The target is SdhE, an FAD assembly factor from Deferribacterales: MQNDPRYKKTIFLCARRAMLENELVLKKFALEYVPKHYSLDDLDDFNLFLEKIYDNDLYEVVMGLKPAESFADKYNIRFLKDIEQYASDARKLGRKLIEIYEDER

The starting binder is a nanobody: QVQLQESGGGLVQAGGSLRLSCAASGRTDGVYVMGWFRQAPGKEREFVTAINTSLGFTNYADSVKGRFTISRDNAKNTAYLQMNSLKPEDTAVYYCAGGPSLSNRRSSEYGYWGQGTQVTVSS

Here is the predicted structure of the unmutated complex.
Amino acid sequence: MQNDPRYKKTIFLCARRAMLENELVLKKFALEYVPKHYSLDDLDDFNLFLEKIYDNDLYEVVMGLKPAESFADKYNIRFLKDIEQYASDARKLGRKLIEIYEDER
Amino acid sequence: QVQLQESGGGLVQAGGSLRLSCAASGRTDGVYVMGWFRQAPGKEREFVTAINTSLGFTNYADSVKGRFTISRDNAKNTAYLQMNSLKPEDTAVYYCAGGPSLSNRRSSEYGYWGQGTQVTVSS
């Protein structure tokens, strides 16, 4: 997976966020969750989702201010729900989980 | 609105340590980041560090990386700044600030401020 052009595009799109919180959550999601749960075919759909989602909408989900389901008419909520759960788990585990992400590069 | 109160400033020798506290009270709508700025006499107020209180992500100025650590106690609505290996150039008034996002490093982007606490590092 890590050498596939689709996965390289996923990493690029995750890093192109206006809000630092979104970038940090998405980078870790792409490194830890995506290889374990998404196929290469899922990456085509996930990359499209990443291109379409507005940073303010993503921030509200990442911060737990709105449920992913509230955006079902705008986005592919499968991916948004996965990000929501990942961010919720990261909030519960605190700062230590984020630092582990950096060590895996 | 949010009210911020700093404490823990003082005089310390170079190489020493201090811990600053910033207690937040009142309504926190739209305040997701707590941070610290500092201002030495004759200089502009500069970013030191900030923490997203929900996600725990941090952002540090290069000048303090590895020496300063920001943390938060959610039960007390308080941010802490542990300052180790202090240098005379760290001498400043330290201000606690509240804002909407960790991306913001300019003082104009923070909407809430404490009164400041003096940190003096002697050589």

The site is a patch of helices and adjoining loops on the target. The binder's CDR2 lies against target Glu21, Leu24, Val25 and Met63, its CDR3 follows the target's Ala18 to Glu21 stretch and reaches Tyr59, and its CDR1 covers the area around target Leu65. Residues are numbered sequentially along each chain, without an antibody scheme, and every mutation is in the binder. Nothing here is measured; all structures and effects are predictions.

The first trial combines L55E and S103H. Binder Leu55 in CDR2 rests against target Glu21, Val25, Val62, Met63 and Arg91, while Ser103 in CDR3 hydrogen-bonds to the backbone of target Ala18 and Leu20. Engineered into the starting design, the pair is predicted to loosen binding greatly. The variant has no reliable placement on the target. A carboxylate in a largely greasy pocket beside target Glu21 is probably costly, though the bulkier histidine could also be responsible.

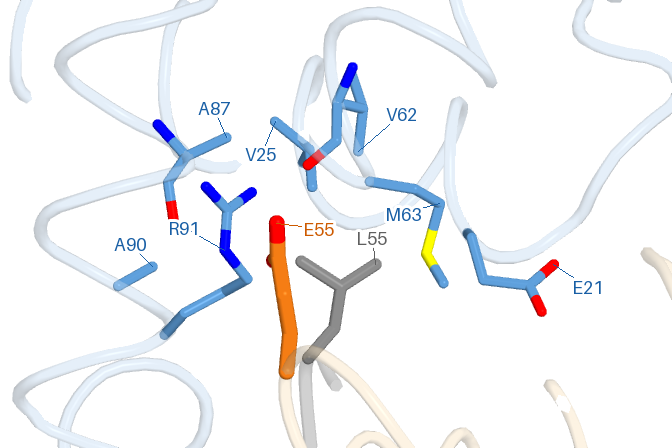
L55E laid onto the earlier pose near target Glu21, Val25, Val62, Met63 and Arg91, with the old side chain gray, the new one orange and target residues blue. Each close-up shows one of several predicted models, with close polar atoms joined by dashes; some don't hold up in repeat predictions, and the text doesn't count them.

The second trial makes S103T alone, at the same serine that bonds to the target backbone at Ala18 and Leu20. Once S103T is in the sequence, predicted affinity is higher. Thr103 keeps the hydrogen bond to target Leu20, gives up the one to Ala18, and now leans on target Met19. Threonine likely suits this loop because it retains a hydroxyl while adding a little nonpolar surface. S103T is carried forward.

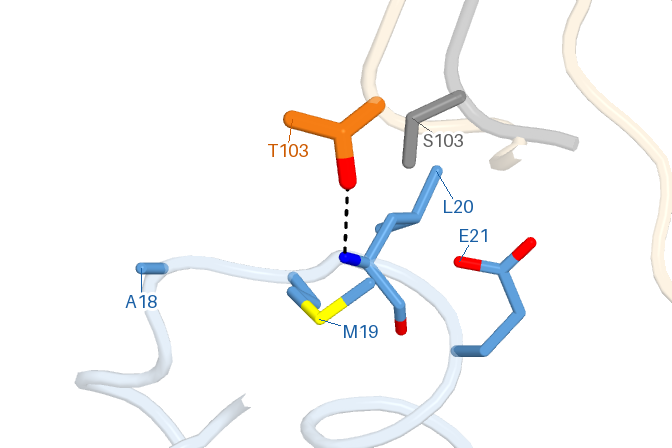
S103T beside target Ala18, Met19, Leu20 and Glu21.

The third trial pairs L102W with T103G in CDR3. Binder Leu102 lies against target Leu20 and Glu21 and makes a backbone hydrogen bond to Glu21, and Thr103 holds target Met19 and Leu20. For this pair, predicted binding goes down sharply, and no dependable pose emerges. Tryptophan may be too large for the leucine's space, while glycine removes the hydroxyl and makes the loop more flexible. Either could be enough.

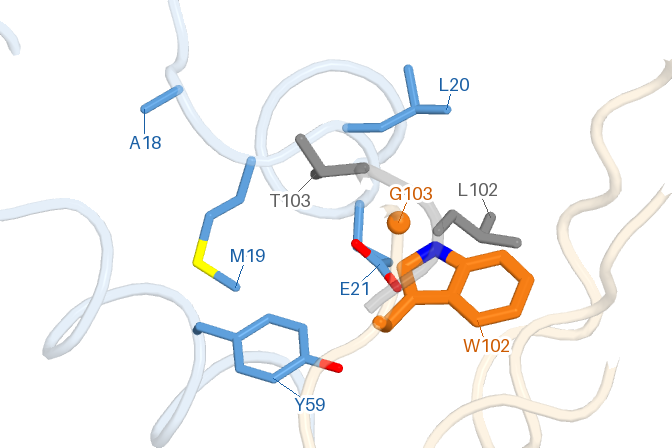
L102W and T103G laid onto the earlier pose, with target Ala18 to Glu21 and Tyr59.

The fourth trial introduces Y32F and F57W. Binder Tyr32 in CDR1 covers target Met63 and Leu65, and Phe57 in CDR2 currently sits on target Leu24, Val25 and Lys28. The variant is predicted to be strongly affinity-lowering. Both positions stay aromatic, yet the binder's placement becomes uncertain. The larger indole may fit poorly against the target helix, or the tyrosine hydroxyl may matter in a way the contacts do not reveal.

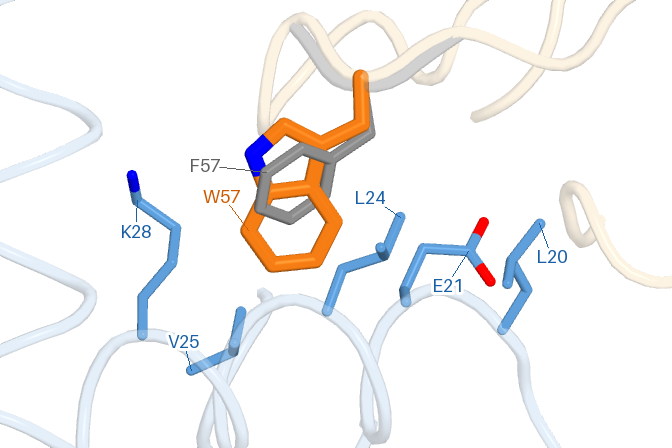
F57W laid onto the earlier pose, among target Leu20, Glu21, Leu24, Val25 and Lys28.

The fifth trial brings together Y32R, V33I and L102M. Binder Tyr32 lies over target Met63 and Leu65, Val33 just grazes target Glu21, and Leu102 contacts target Leu20 and Glu21. Following these mutations, the modelled complex is much less stable, with no settled pose. Putting a charge on a methionine and leucine patch looks the least favorable change, but the two conservative substitutions cannot be cleared.

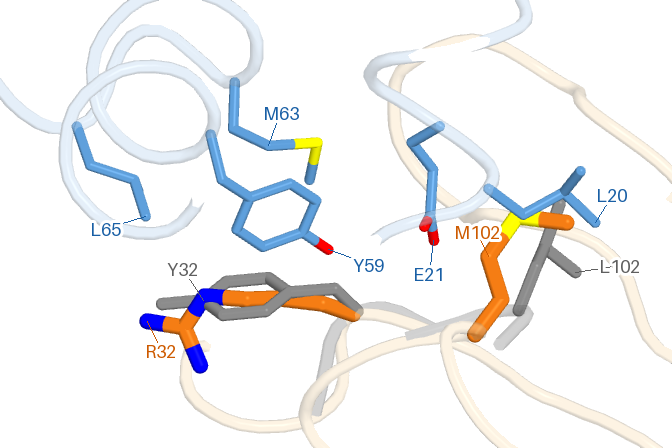
L102M and Y32R laid onto the earlier pose, with target Leu20, Glu21, Tyr59, Met63 and Leu65.

The sixth trial combines S54F, F57M and S101R. Binder Ser54 touches target Met63, Phe57 rests on target Leu24, Val25 and Lys28, and Ser101 hydrogen-bonds to target Glu21. Built into the best design so far, these mutations are expected to loosen binding severely. No trustworthy arrangement is found. Arginine could in principle pair with the glutamate, but it is probably too long for a spot where serine already reaches, and the simultaneous changes in CDR2 obscure the cause.

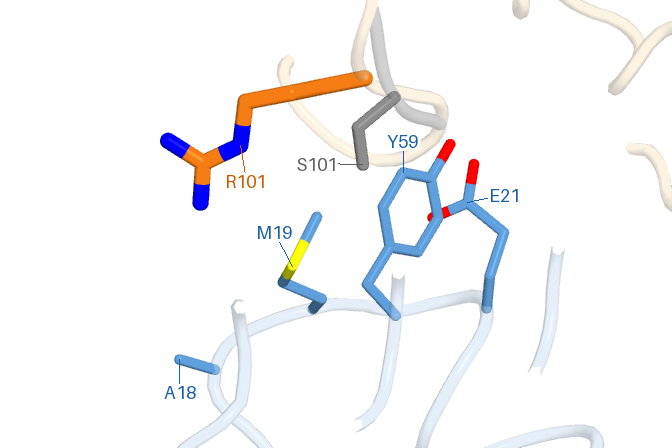
S101R laid onto the earlier pose, near target Ala18, Met19, Glu21 and Tyr59.

The seventh trial makes F57W and S101D, replacing the binder's phenyl ring on target Leu24, Val25 and Lys28 and its hydroxyl bonded to target Glu21. With both in the sequence, predicted affinity is far lower, and the docking is unreliable. Aspartate would face the glutamate with a like charge and no hydrogen to donate. F57W has now appeared in two weakened variants, though never alone.

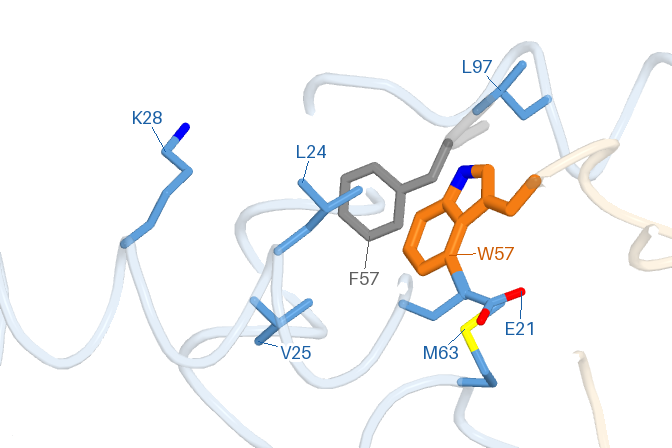
F57W with target Glu21, Leu24, Val25, Lys28, Met63 and Leu97.

The eighth trial is T103M alone. Binder Thr103 touches target Met19 and hydrogen-bonds to the backbone of Leu20. Here computed binding goes down steeply, and the binder has no well-defined position. Methionine offers more nonpolar surface but cannot reproduce the hydroxyl's bond, which suggests that this spot needs a short polar side chain.

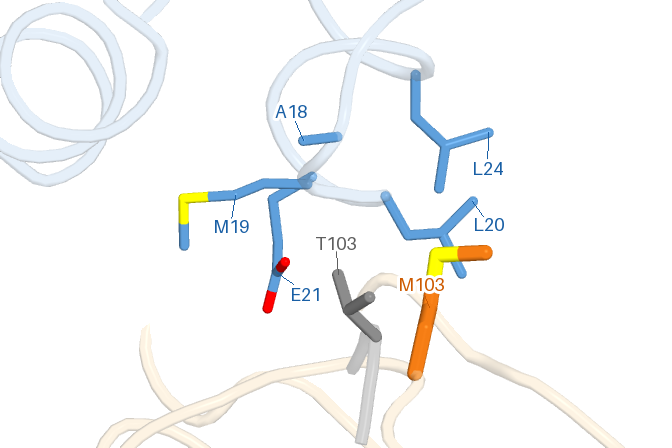
T103M laid onto the earlier pose, beside target Ala18 to Glu21 and Leu24.

The ninth trial is F57Y, at the binder ring that lies on target Leu24, Val25 and Lys28. This variant is predicted to be markedly affinity-lowering. A single added hydroxyl leaves the pose in doubt. Perhaps it crowds the helix or is buried without a partner; a close, nonpolar fit around phenylalanine would also agree with the tryptophan and methionine variants.

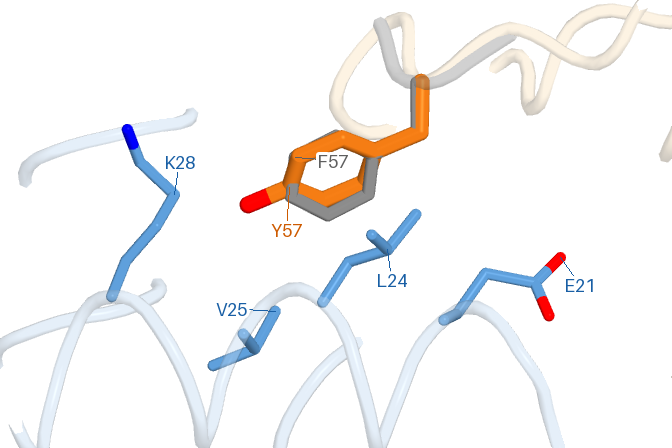
F57Y laid onto the earlier pose, with target Glu21, Leu24, Val25 and Lys28.

The tenth trial combines Y32V, N52D and S54L. All three original binder residues touch target Met63; Tyr32 also reaches target Leu65, and Asn52 lies against target Glu21 and hydrogen-bonds to it. After these mutations, the complex is predicted to be far less stable, and no convincing pose remains. Aspartate would turn a hydrogen-bond donor into a repelling charge, and valine would cover less than the tyrosine ring. The leucine's effect cannot be separated from theirs.

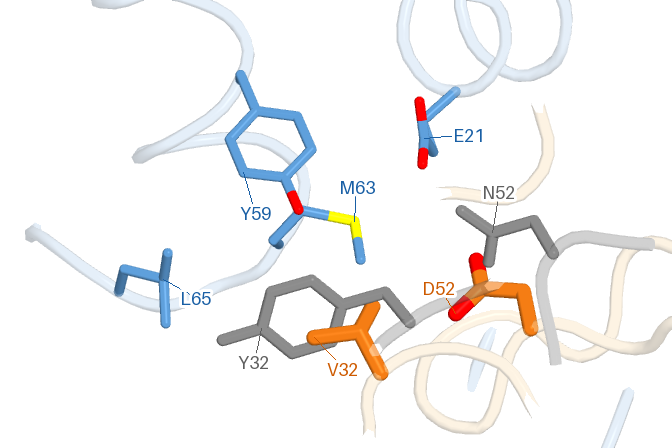
Y32V and N52D near target Glu21, Tyr59, Met63 and Leu65.

The eleventh trial pairs N59M with T103F. Binder Asn59 in CDR2 touches target Leu20, and Thr103 contacts target Met19 while bonding to the Leu20 backbone. Added to the best design so far, the pair loosens predicted binding greatly. The model cannot place the variant with any certainty. Phenylalanine, like methionine before it, brings bulk and no hydroxyl to position 103, so little can be concluded about N59M.

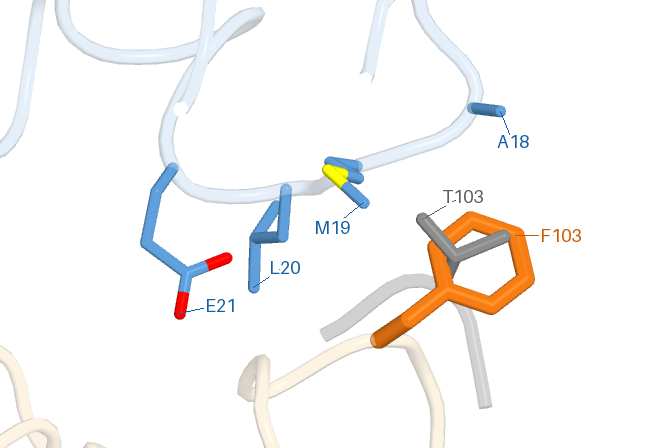
T103F beside target Ala18, Met19, Leu20 and Glu21.

The twelfth trial introduces S54V, P100Y and R106I. Binder Ser54 touches target Met63, Pro100 makes a backbone hydrogen bond to target Tyr59, and Arg106 has no lasting contact with the target. Once these are in the sequence, affinity is expected to be higher. Val54 stays on target Met63, Tyr100 keeps the backbone bond and adds side-chain packing against target Met19 and Tyr59, and Ile106 remains out of contact. The new ring is a plausible contributor, as is valine's better match to a methionine, but the trial isolates neither. All three are carried forward.

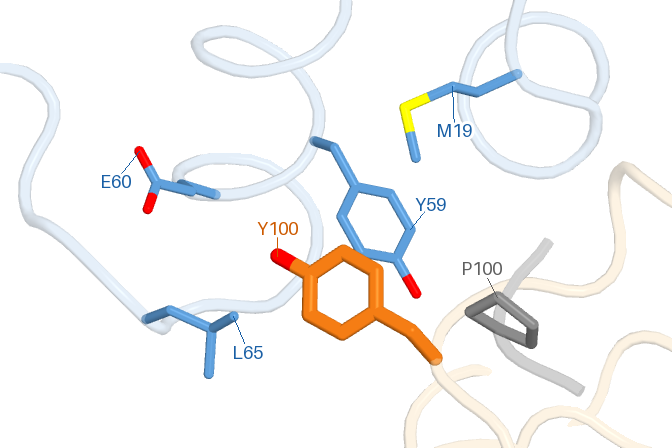
P100Y with target Met19, Tyr59, Glu60 and Leu65.

The thirteenth trial is V33A, which trims a binder CDR1 residue that only brushes target Glu21. In this case predicted binding falls a long way, and the pose is no longer dependable. So faint a contact does not explain the loss. The valine may instead support the neighboring binder loops that surround the glutamate.

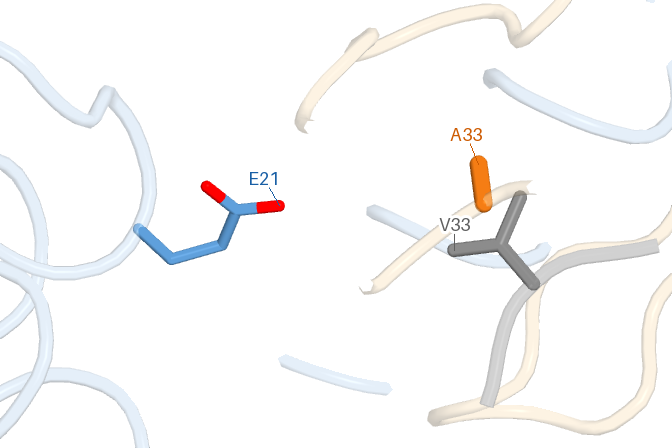
V33A and target Glu21.

The fourteenth trial combines V33A, N52H and T103S. Binder Val33 skims target Glu21, Asn52 bonds to that glutamate and touches target Met63, and Thr103 now contacts the target only through its bond to the Leu20 backbone. The variant is computed to be strongly affinity-lowering, with no clear docking. V33A did as much alone, so this says little about histidine at 52 or the return to serine at 103.

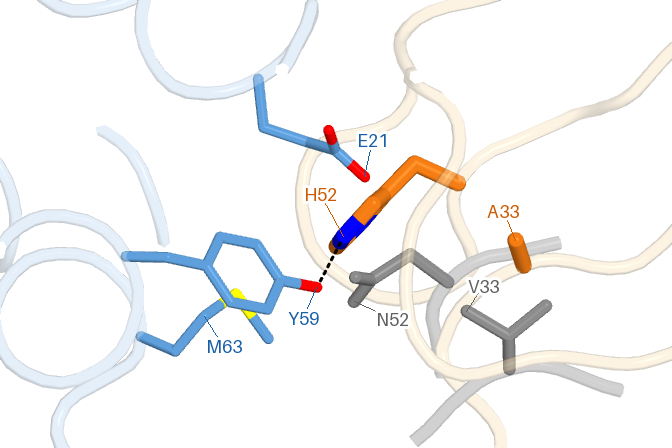
N52H and V33A with target Glu21, Tyr59 and Met63.

The fifteenth trial pairs L55F with N104S. Binder Leu55 nestles among target Glu21, Val62, Met63 and Arg91, whereas Asn104 makes no persistent target contact. Following these mutations, the modelled complex is much less stable and its geometry is uncertain. The pocket may be too tight for a rigid ring, although Asn104 could have a role in shaping CDR3.

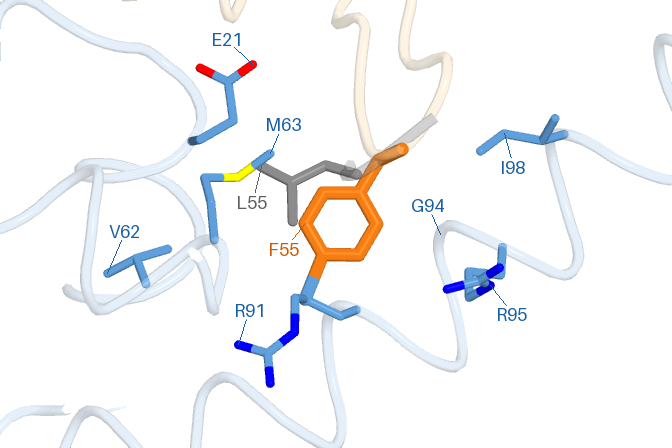
L55F among target Glu21, Val62, Met63, Arg91, Gly94, Arg95 and Ile98.

The sixteenth trial makes T53L and R105I. Neither binder Thr53 in CDR2 nor binder Arg105 in CDR3 touches the target consistently. Engineered into the best design so far, the pair is predicted to tighten binding. The new side chains also stay off the target, but the pose shifts and binder Asn59 regains contact with target Leu20. The effect is presumably indirect, perhaps through loop shape, and cannot be assigned to either mutation. Both are carried forward.

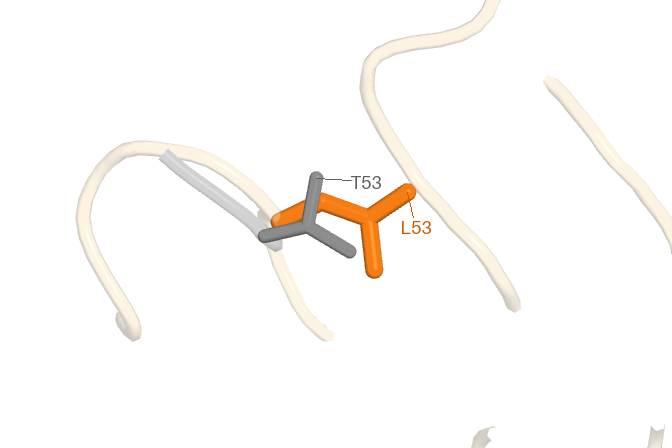
T53L, with no target residue close enough to be drawn.

The seventeenth trial is T103V, at the binder threonine that hydrogen-bonds to the backbone of target Leu20. Once T103V is in the sequence, predicted affinity is far lower, and no reliable pose is found. Valine has nearly threonine's shape, with a methyl in place of the hydroxyl, so this is the clearest sign that the hydrogen bond matters.

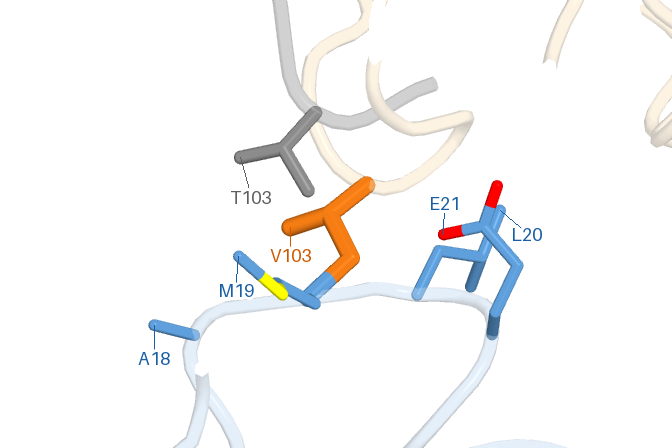
T103V beside target Ala18, Met19, Leu20 and Glu21.

The best design overall comes from the sixteenth trial and carries T53L, S54V, P100Y, S103T, R105I and R106I. It is predicted to bind far better than the start, with a confidently modelled interface. Its sequence is: QVQLQESGGGLVQAGGSLRLSCAASGRTDGVYVMGWFRQAPGKEREFVTAINLVLGFTNYADSVKGRFTISRDNAKNTAYLQMNSLKPEDTAVYYCAGGYSLTNIISSEYGYWGQGTQVTVSS

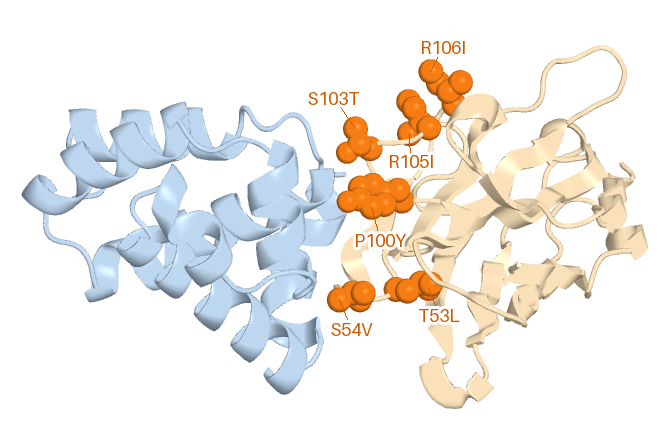
The whole final complex, with the target pale blue, the binder pale orange and side chains that differ from the start as orange spheres.

The predictions favor a binder that surrounds target Glu21 with neutral hydrogen-bond donors: Asn52, Ser101 and the backbone of Leu102. Binder position 103 needs a small hydroxyl side chain for the target's Leu20 backbone, with threonine preferred to serine. Around this polar center they favor closely fitted nonpolar surfaces: binder Leu55 against target Val62, Met63 and Arg91, Phe57 against target Leu24, Val25 and Ile98, Tyr32 over target Met63 and Leu65, and Leu102 on target Leu20. Binder Val54 on target Met63 and Tyr100 on target Met19 and Tyr59 suit the same pattern, though they are supported only as part of a group, as are the nonpolar residues at 53, 105 and 106 outside the contact surface.

The firmest things to avoid, each tested alone, are removing the hydroxyl at binder position 103, adding one to Phe57, and shrinking Val33. The combined trials also argue, less decisively, against acidic side chains near target Glu21 and against larger rings at binder positions 55, 57 and 102.